The target was an FAD/NAD(P)-binding domain-containing protein from the Terrabacteria group, or possibly one domain of it, with the sequence: MKQTKVDVLIIGAGPAGLAAAIELKKQGINTVRVVERENVAGGVPRHSFHPGYGVRDLKRFISGPKYANTYIKKALSAGVEINTNTTATNWISDYTLQLTSPAGLEAVSAKSIILATGARERSRSNRVVAGKRPAGIYTTGALQQATYLENLSIGSKAVVVGTEHVSFSAIITLAHAGVKCVAVITDKRKHETVPVLPRLLQLWYRFRLIKSAQIIEVLGDKTVTGIRIEIAGRQSVINCDTIVFTGDWIPDHELARKAGFEMDKKYKSPITNSDGQLAKPMIYAVGNLVLPIKAADKCAKDARKIAKVIAKKLK

The starting design was a minibinder of 69 residues: SIEELIRRLYNSGNEVIAVFYNLMMAIHEGGDDGDNYEERRILYRFLERRMERFIRLMRRLRRRLRRQQ

The predicted pose of the binder on its target:
Amino acid sequence: MKQTKVDVLIIGAGPAGLAAAIELKKQGINTVRVVERENVAGGVPRHSFHPGYGVRDLKRFISGPKYANTYIKKALSAGVEINTNTTATNWISDYTLQLTSPAGLEAVSAKSIILATGARERSRSNRVVAGKRPAGIYTTGALQQATYLENLSIGSKAVVVGTEHVSFSAIITLAHAGVKCVAVITDKRKHETVPVLPRLLQLWYRFRLIKSAQIIEVLGDKTVTGIRIEIAGRQSVINCDTIVFTGDWIPDHELARKAGFEMDKKYKSPITNSDGQLAKPMIYAVGNLVLPIKAADKCAKDARKIAKVIAKKLK
Amino acid sequence: SIEELIRRLYNSGNEVIAVFYNLMMAIHEGGDDGDNYEERRILYRFLERRMERFIRLMRRLRRRLRRQQ
């Protein structure tokens, strides 16, 4: 097994991981290595083609792919080592991780480790929604990949579940795919975004906003034909051929769990101190792993602050 | 073509909505005394630019539709 030492090892090449890596190099840290399970760095923004990225950190209003490429370019220019197709699988010791790639196994020891593994949207099966498993069910990420990267036909009439920031991305993606969003539903009395925004979106995209609704069942056998909901004890059916489950995030916390770190009860994110440090010195968690519902540019800004603290401690 | 203009107008409208969404989020998160006044100012500039583009495309489409009558 190949053995390597670096100053800082970062797991995950999304905006937070790359922003941390860039800042570490800026602060004079000699060897910074970022590993990424996917074949391309950049994270979720790579398939989110609508603009809205880069305001807080780059003072831009750009598409997700352009945002991701900006961070990849900055990291490479700073001398960050980015290894794609590389998965951190196990802890060999407190500061040594086993990496798996097409080149084989590698043990990497680091003075500091940053977990930037992100979060994922809760799938239909994780939401325990009754009904058969017909075609036409997506998360926002799956919809974006099908629409933008694979150019697949989606459907004609969709229901969006959720009113989070990512739910807006789903609505825009459906519009791009030529799919009518007929309704947006939430179990909350209030939407989870700014009060005026649902009205604006309804005027432009012309969907119904249905609050205080519990999802009872997905209808359809081979393909989605509708969704059954309940409001105040009364059930109704919305006819659709597509359902997009948005948000309701789950952190990708497997490495933290394997190391025995505690998770908070609400989001199941690793518990950190105010500097992002986990229960062991010089091991940190950043990005959507600890801030599951925050935008990429805020995650990048926060990761940069944490990287400054790490660099200080290493000097 | 009219179809191309309609598509461009729709895409421009999506951009206006996206900027406005981000501006309202910034206002909400920062409140009256928030530390994101620079962010709001930048978003306002982006909104103005997108609105101007949207209005220009609307005028072009209106002129094209009048010619077909």

The site combined a largely hydrophobic helical surface of the target, including His165, Phe168, Leu197, Leu200 and Trp204, with a loop in which Val55 and Phe61 lay among the basic residues Arg56, Lys59 and Arg60. The binder's first helix ran across the helical surface and reached the loop, while its second helix rested against the loop. All structures and effects on binding reported here were computed, and are plausible estimates rather than measurements. Each round introduced substitutions into the best binder so far, termed the parent.

The first round considered p.Asn11Asp + p.Gly34Pro + p.Glu39Asp, which raised the predicted affinity relative to the starting design. Neither position 11 in the first helix nor position 34 in the second touched the target consistently, before or after. In the second helix, the shorter Asp39 still lay against target Arg56, but formed its salt bridge with target Lys301 instead. Elsewhere, binder Tyr21 and Asn22 gained hydrogen bonds to the target backbone at His165 and Gly52, respectively, and the packing around target Phe61 was rearranged. No single substitution could be credited, and all three were carried forward.

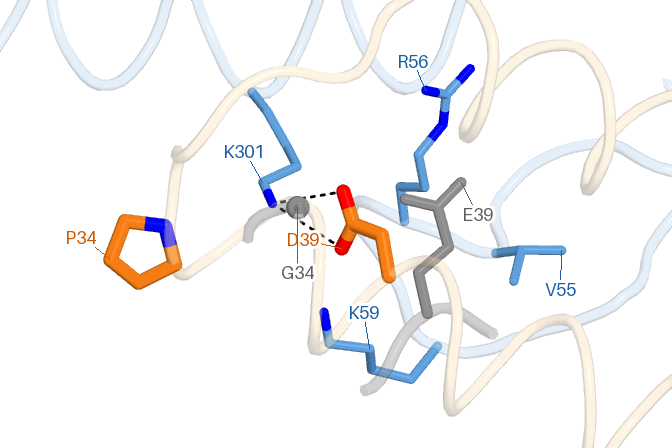
The substitutions p.Glu39Asp and p.Gly34Pro with target Val55, Arg56, Lys59 and Lys301, showing old side chains in gray, new ones in orange and target residues in blue. These views use one predicted model apiece and draw its polar contacts as dashes; the description keeps to bonds found in a majority of the models.

Modelling p.Leu43Val suggested better binding to the target. In the second helix, Leu43 had touched only target Val55, whereas valine met both Val55 and Arg56. Binder Ala26 also settled against that arginine, and binder Glu29 reached target Lys298 and the backbone of Ala295. The smaller hydrophobic side chain may have let the helices sit closer to the loop. This variant became the parent.

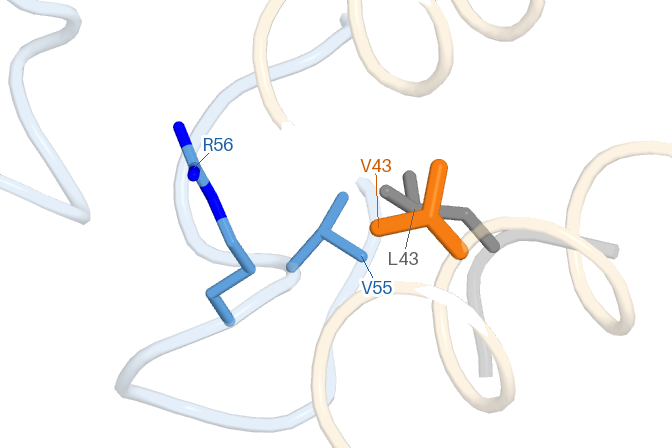
The substitution p.Leu43Val beside target Val55 and Arg56.

With p.Glu29Arg, predicted binding worsened greatly. Glu29, in the first helix, had formed a salt bridge with target Arg56, lain against Lys294 and Lys298, and hydrogen-bonded to the backbone of Ala295. The variant could not be placed reliably on the target, so its contacts were unknown, although repulsion between arginine and these basic neighbours was a likely cause. The parent was retained.

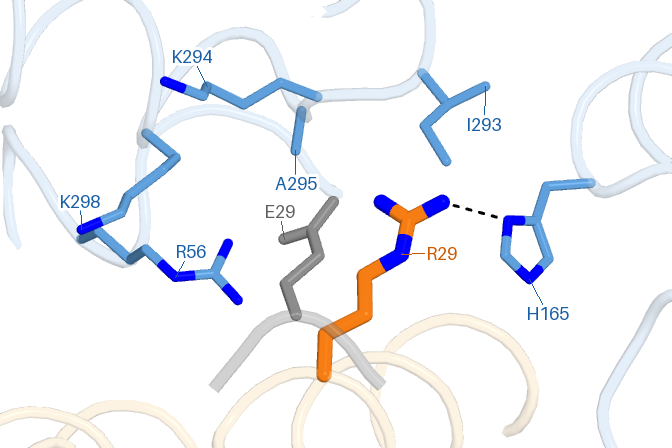
The substitution p.Glu29Arg with target Arg56, His165, Ile293, Lys294, Ala295 and Lys298.

Binding was next evaluated for p.Asp39Tyr, which was predicted to hurt it. Tyrosine lay against target Val55 and Arg56 but could not keep the aspartate's salt bridge to Lys301, and binder Asn22 lost its bond to the target backbone. New salt bridges from binder Asp33 and Asp35 to target Lys298 and Lys301 apparently did not compensate. A compact acid seemed better suited to this basic patch, and Asp39 was kept.

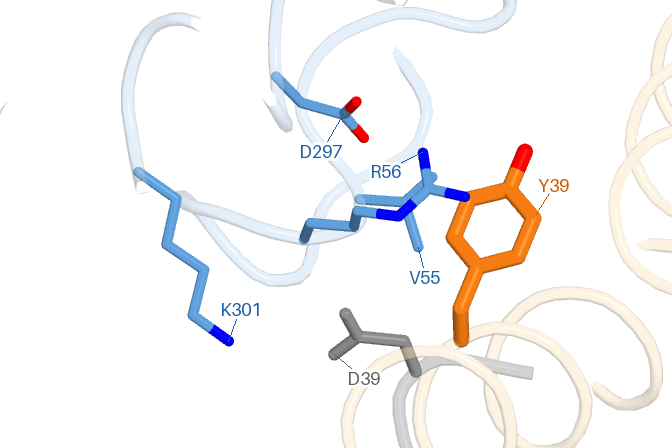
The substitution p.Asp39Tyr with target Val55, Arg56, Asp297 and Lys301.

The p.Gly13Asp variant fell far short of the parent in computed binding. Gly13 of the first helix had only grazed target Trp204, whereas aspartate pressed against it and formed a hydrogen bond. However, binder Tyr10 and Asn14 lost their own interactions with that tryptophan, and binder Ile17 left target Leu200. Glycine probably left room for its neighbours to engage the ring, and the substitution was discarded.

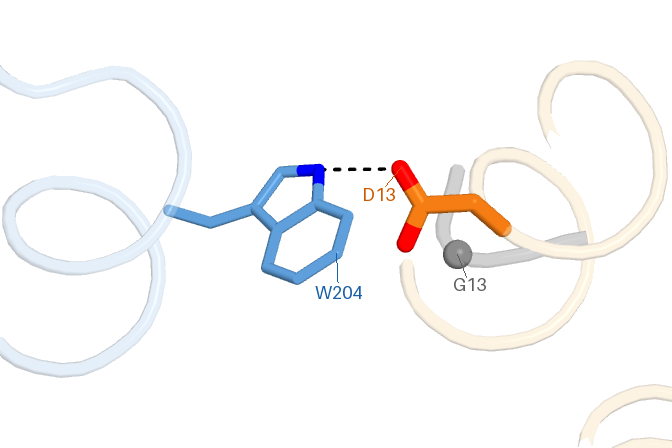
The substitution p.Gly13Asp beside target Trp204.

For the p.Val43Gln + p.Arg50Tyr variant, the expected strength of binding shrank. Both positions lay in the binder's second helix. Gln43 kept valine's contact with target Val55 but not with Arg56, while Tyr50 rested on target Phe61 as the arginine had. Binder Ala26 also parted from target Arg56, and binder Glu29 from Ala295. The longer, polar glutamine may have undone the close fit of valine, but its effect was not isolated. Neither substitution was adopted.

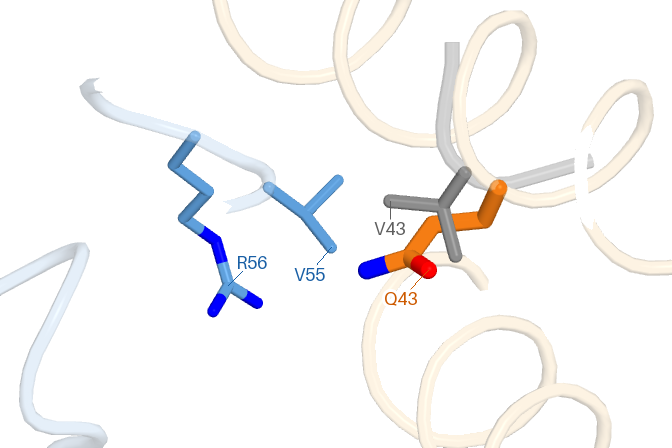
The substitution p.Val43Gln with target Val55 and Arg56.

The seventh round considered p.Phe46Asp, which lowered the predicted affinity. From the second helix, Phe46 had spanned target Val55, Lys59, Arg60 and Phe61. Aspartate touched only Phe61, and the binder shifted on the target. Despite its positive charges, this stretch of loop appeared to favor a broad nonpolar partner, perhaps because lysine and arginine also offer long aliphatic segments for packing. The parent was unchanged.

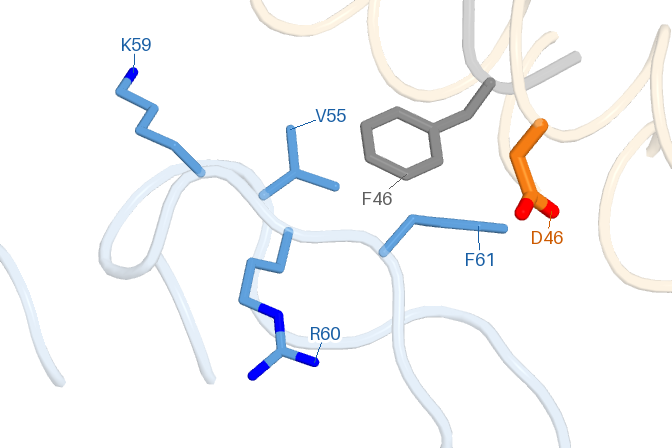
The substitution p.Phe46Asp with target Val55, Lys59, Arg60 and Phe61.

Modelling p.Phe46Tyr suggested much poorer binding. Although it added only a hydroxyl group, tyrosine likewise kept just the contact with target Phe61, and binder Asn22 and Ala26 lost their respective contacts with target Gly52 and Arg56. The position may tolerate polar groups poorly, but the contacts did not explain why tyrosine fared worse than aspartate. Phenylalanine was again retained.

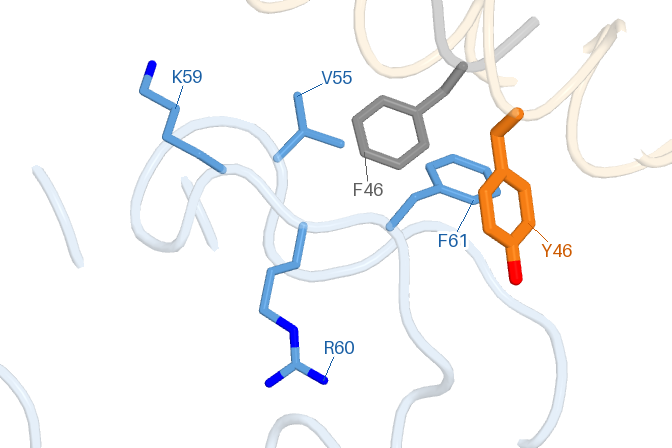
The substitution p.Phe46Tyr with target Val55, Lys59, Arg60 and Phe61.

With p.Val19Leu, predicted binding improved. This first-helix position lay against target Phe61 both before and after, so the contacts offered no explanation. Leucine may have fitted the ring more closely or, having a higher helical propensity than valine, steadied the helix. The substitution was carried forward.

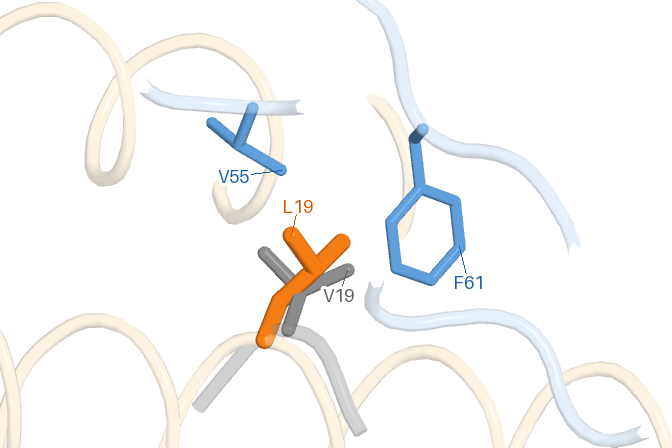
The substitution p.Val19Leu near target Val55 and Phe61.

Binding was then evaluated for p.Ile17Leu + p.Ala18Ile, which was predicted to help it. In the first helix, Leu17 preserved the contacts with target Phe168, Leu201 and Trp204. Ala18 had touched target Phe61 and Phe168, and isoleucine additionally reached His50, Pro51 and Ile172. Binder Tyr21 gained a hydrogen bond to the backbone of target Glu164, and binder Asn36 one to target Lys298. Filling the space between the target's loop and helices was a plausible source of the gain, although the substitutions were not tested separately. Both entered the parent.

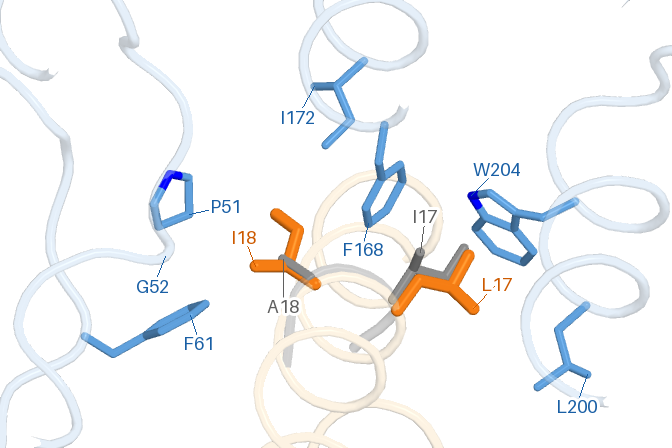
The substitutions p.Ile17Leu + p.Ala18Ile with target Pro51, Gly52, Phe61, Phe168, Ile172, Leu200 and Trp204.

The p.Met25Tyr variant underperformed this parent in modelled binding. Tyrosine, in the first helix, kept methionine's contact with target His165 and added a hydrogen bond to the backbone of Ile293. At the same time, the bonds from binder Tyr21 to target Glu164 and from binder Asn22 to target Gly52 disappeared. The rigid ring may have displaced the helix where flexible methionine had not, and it was not kept.

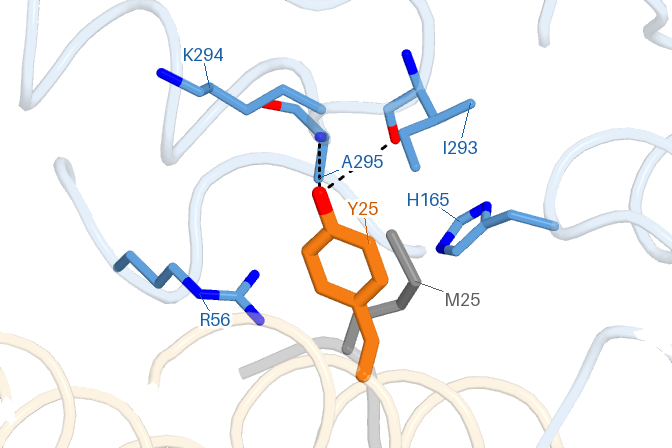
The substitution p.Met25Tyr with target Arg56, His165, Ile293, Lys294 and Ala295.

For the p.Glu29Tyr variant, the computed strength of binding declined. Tyrosine hydrogen-bonded to the backbone of target Glu192, abandoning glutamate's salt bridge to Arg56 and its contacts with Lys294, Ala295 and Lys298. Binder Asp39 picked up salt bridges to target Arg56 and Lys298, seemingly without making up the loss. Together with the arginine variant, this pointed to a preference for negative charge at binder position 29, where glutamate remained.

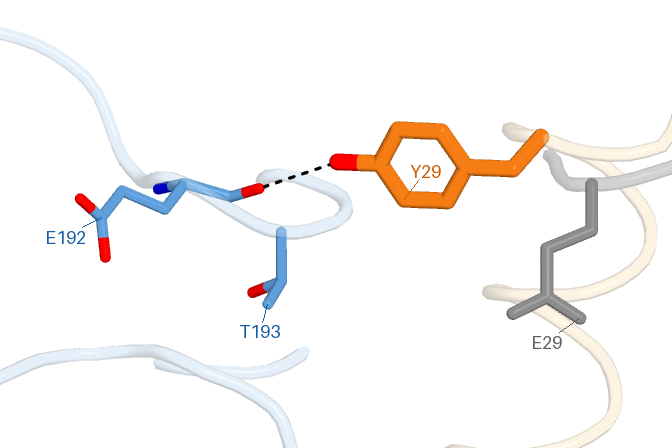
The substitution p.Glu29Tyr with target Glu192 and Thr193, the parent being superimposed on the variant's pose.

The thirteenth round considered p.Tyr21Lys + p.Asn22Asp, which lowered the expected affinity. In the first helix, Lys21 still lay along target His165, Phe168 and Leu197, but lacked tyrosine's contact with Thr193 and its hydrogen bonds to the backbone of Glu164 and His165. Asp22 merely brushed target Gly52, possibly because it lacked the amide donor of asparagine. Either loss could have been responsible, and the pair was rejected.

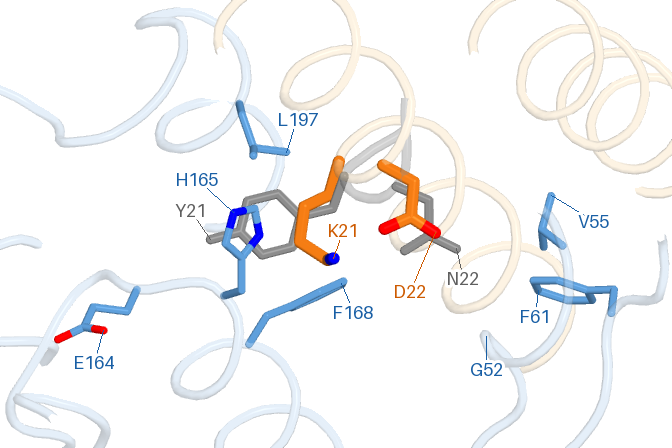
The substitutions p.Tyr21Lys + p.Asn22Asp with target Gly52, Val55, Phe61, Glu164, His165, Phe168 and Leu197.

Modelling p.Tyr10Met + p.Met25Tyr suggested far poorer binding. These first-helix positions kept their respective contacts with target Trp204 and His165, while the bonds to target Glu164 and Gly52 were again lost. Since p.Met25Tyr alone had cost less, p.Tyr10Met appeared to add to the penalty, perhaps because an aromatic ring suited the tryptophan better than methionine did. The parent stood.

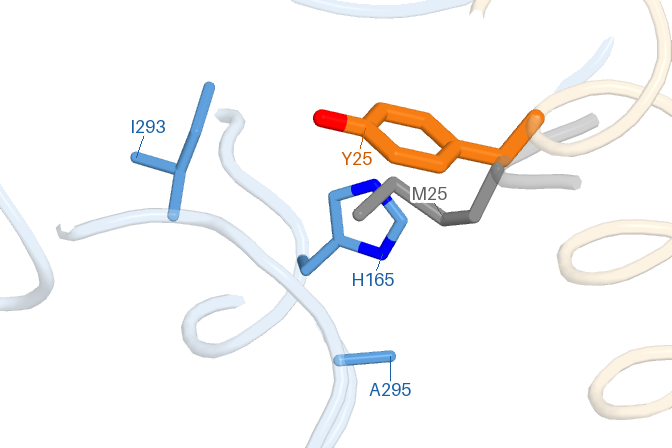
The p.Met25Tyr substitution of the double variant, with target His165, Ile293 and Ala295.

With p.Tyr10Met + p.Met25Tyr + p.Glu29Tyr, predicted binding worsened sharply relative to the parent. Met10 stayed on target Trp204, but Tyr25 left target His165 to bond with the backbone of Ile293. Tyr29 also lay against that isoleucine, in place of glutamate's interactions with the basic patch. These new contacts apparently could not replace the old ones, and the combination was set aside.

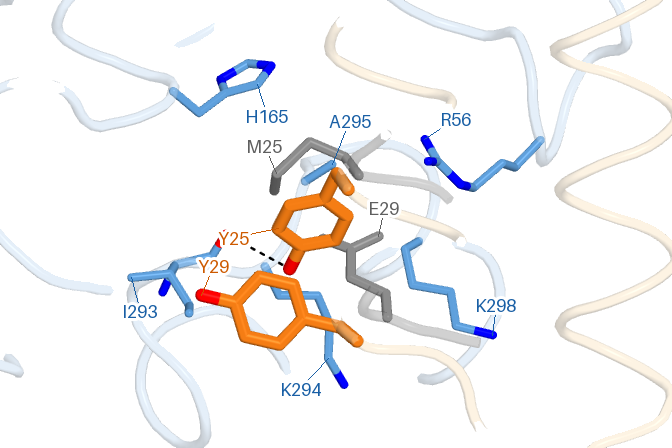
The substitutions p.Met25Tyr and p.Glu29Tyr with target Arg56, His165, Ile293, Lys294, Ala295 and Lys298.

Binding was evaluated for p.Glu15Asn + p.Leu19Phe + p.Phe46Met, which was predicted to hurt it severely. All three binder positions had bordered target Phe61. Asn15 kept that contact but lost target Pro51, Phe19 kept it and added target Val55, and Met46 held only target Lys59 and Arg60, giving up Val55 and Phe61. The result agreed with earlier replacements of binder Phe46, although it could not be assigned to that position alone. None of the three was kept.

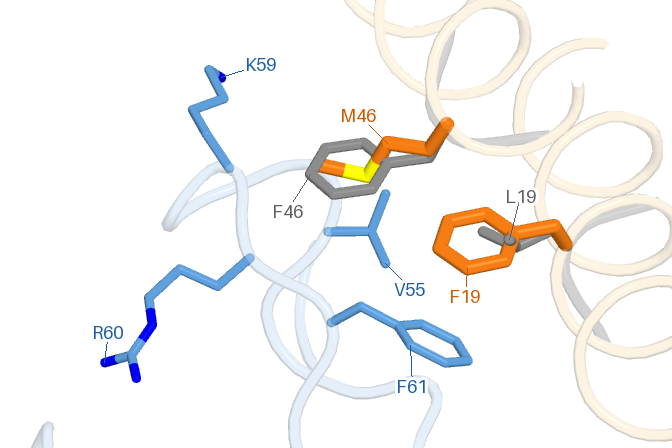
The substitutions p.Leu19Phe and p.Phe46Met with target Val55, Lys59, Arg60 and Phe61.

The p.Glu15Pro + p.Leu17Asp + p.Asp35Asn variant greatly underperformed the parent in predicted binding, and yielded no dependable arrangement of the complex. In the parent, Glu15 had touched target Pro51 and Phe61, Leu17 had sat among target Phe168, Leu201 and Trp204, and Asp35 had scarcely reached target Lys305. Proline could have distorted the first helix, and aspartate would have brought a charge onto a hydrophobic surface, but their contributions were unresolved. The variant was discarded.

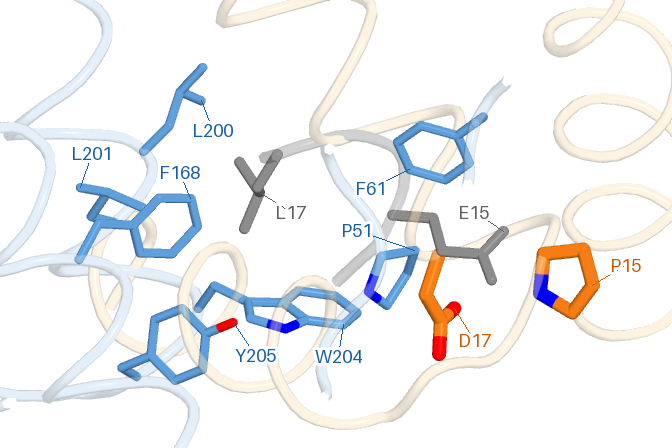
The substitutions p.Glu15Pro and p.Leu17Asp, superimposed on the parent's pose, with target Pro51, Phe61, Phe168, Leu200, Leu201, Trp204 and Tyr205.

The best design overall was therefore that of the tenth round: SIEELIRRLYDSGNEVLILFYNLMMAIHEGGDDPDNYEDRRIVYRFLERRMERFIRLMRRLRRRLRRQQ

It carried p.Asn11Asp + p.Ile17Leu + p.Ala18Ile + p.Val19Leu + p.Gly34Pro + p.Glu39Asp + p.Leu43Val. Its predicted binding was far better than that of the starting design, and its interface was modelled with confidence.

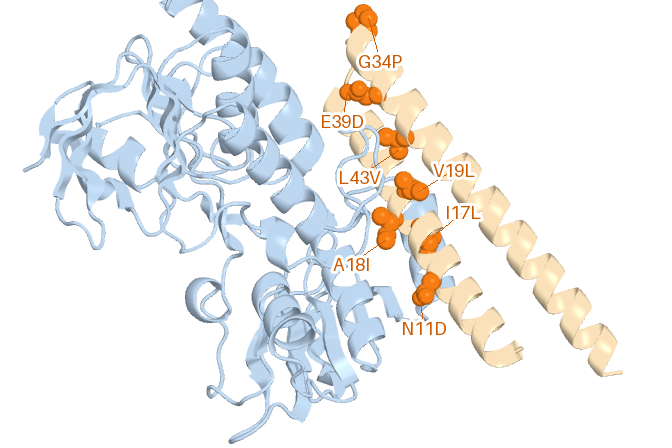
The whole final complex, with the target in pale blue, the binder in pale orange and the side chains that differ from the starting design as orange spheres.

Taken together, the predictions favored a hydrophobic centre on the binder, with Leu17 against target Phe168 and Trp204, Ile18 between the target's loop and helices, and Leu19 against target Phe61. On the second helix they favored a compact valine at position 43 and phenylalanine at position 46 to cover the loop. Around this centre, the preferred binder bonded to the target backbone through Tyr21 and Asn22, kept flexible Met25 against target His165, and presented the acidic Glu29 and Asp39 to target Arg56 and the nearby lysines. Beside target Trp204, it retained an aromatic residue at position 10 and glycine at position 13.

The predictions disfavored replacing the acid at binder position 29 or 39, introducing polarity at position 46, even a single hydroxyl, and placing aspartate at position 13 or tyrosine at position 25. Several of these substitutions made new contacts while displacing established ones, notably the bond from binder Asn22 to target Gly52. The predictions thus tended to favor added packing that left the neighbouring hydrogen bonds and charge pairs intact.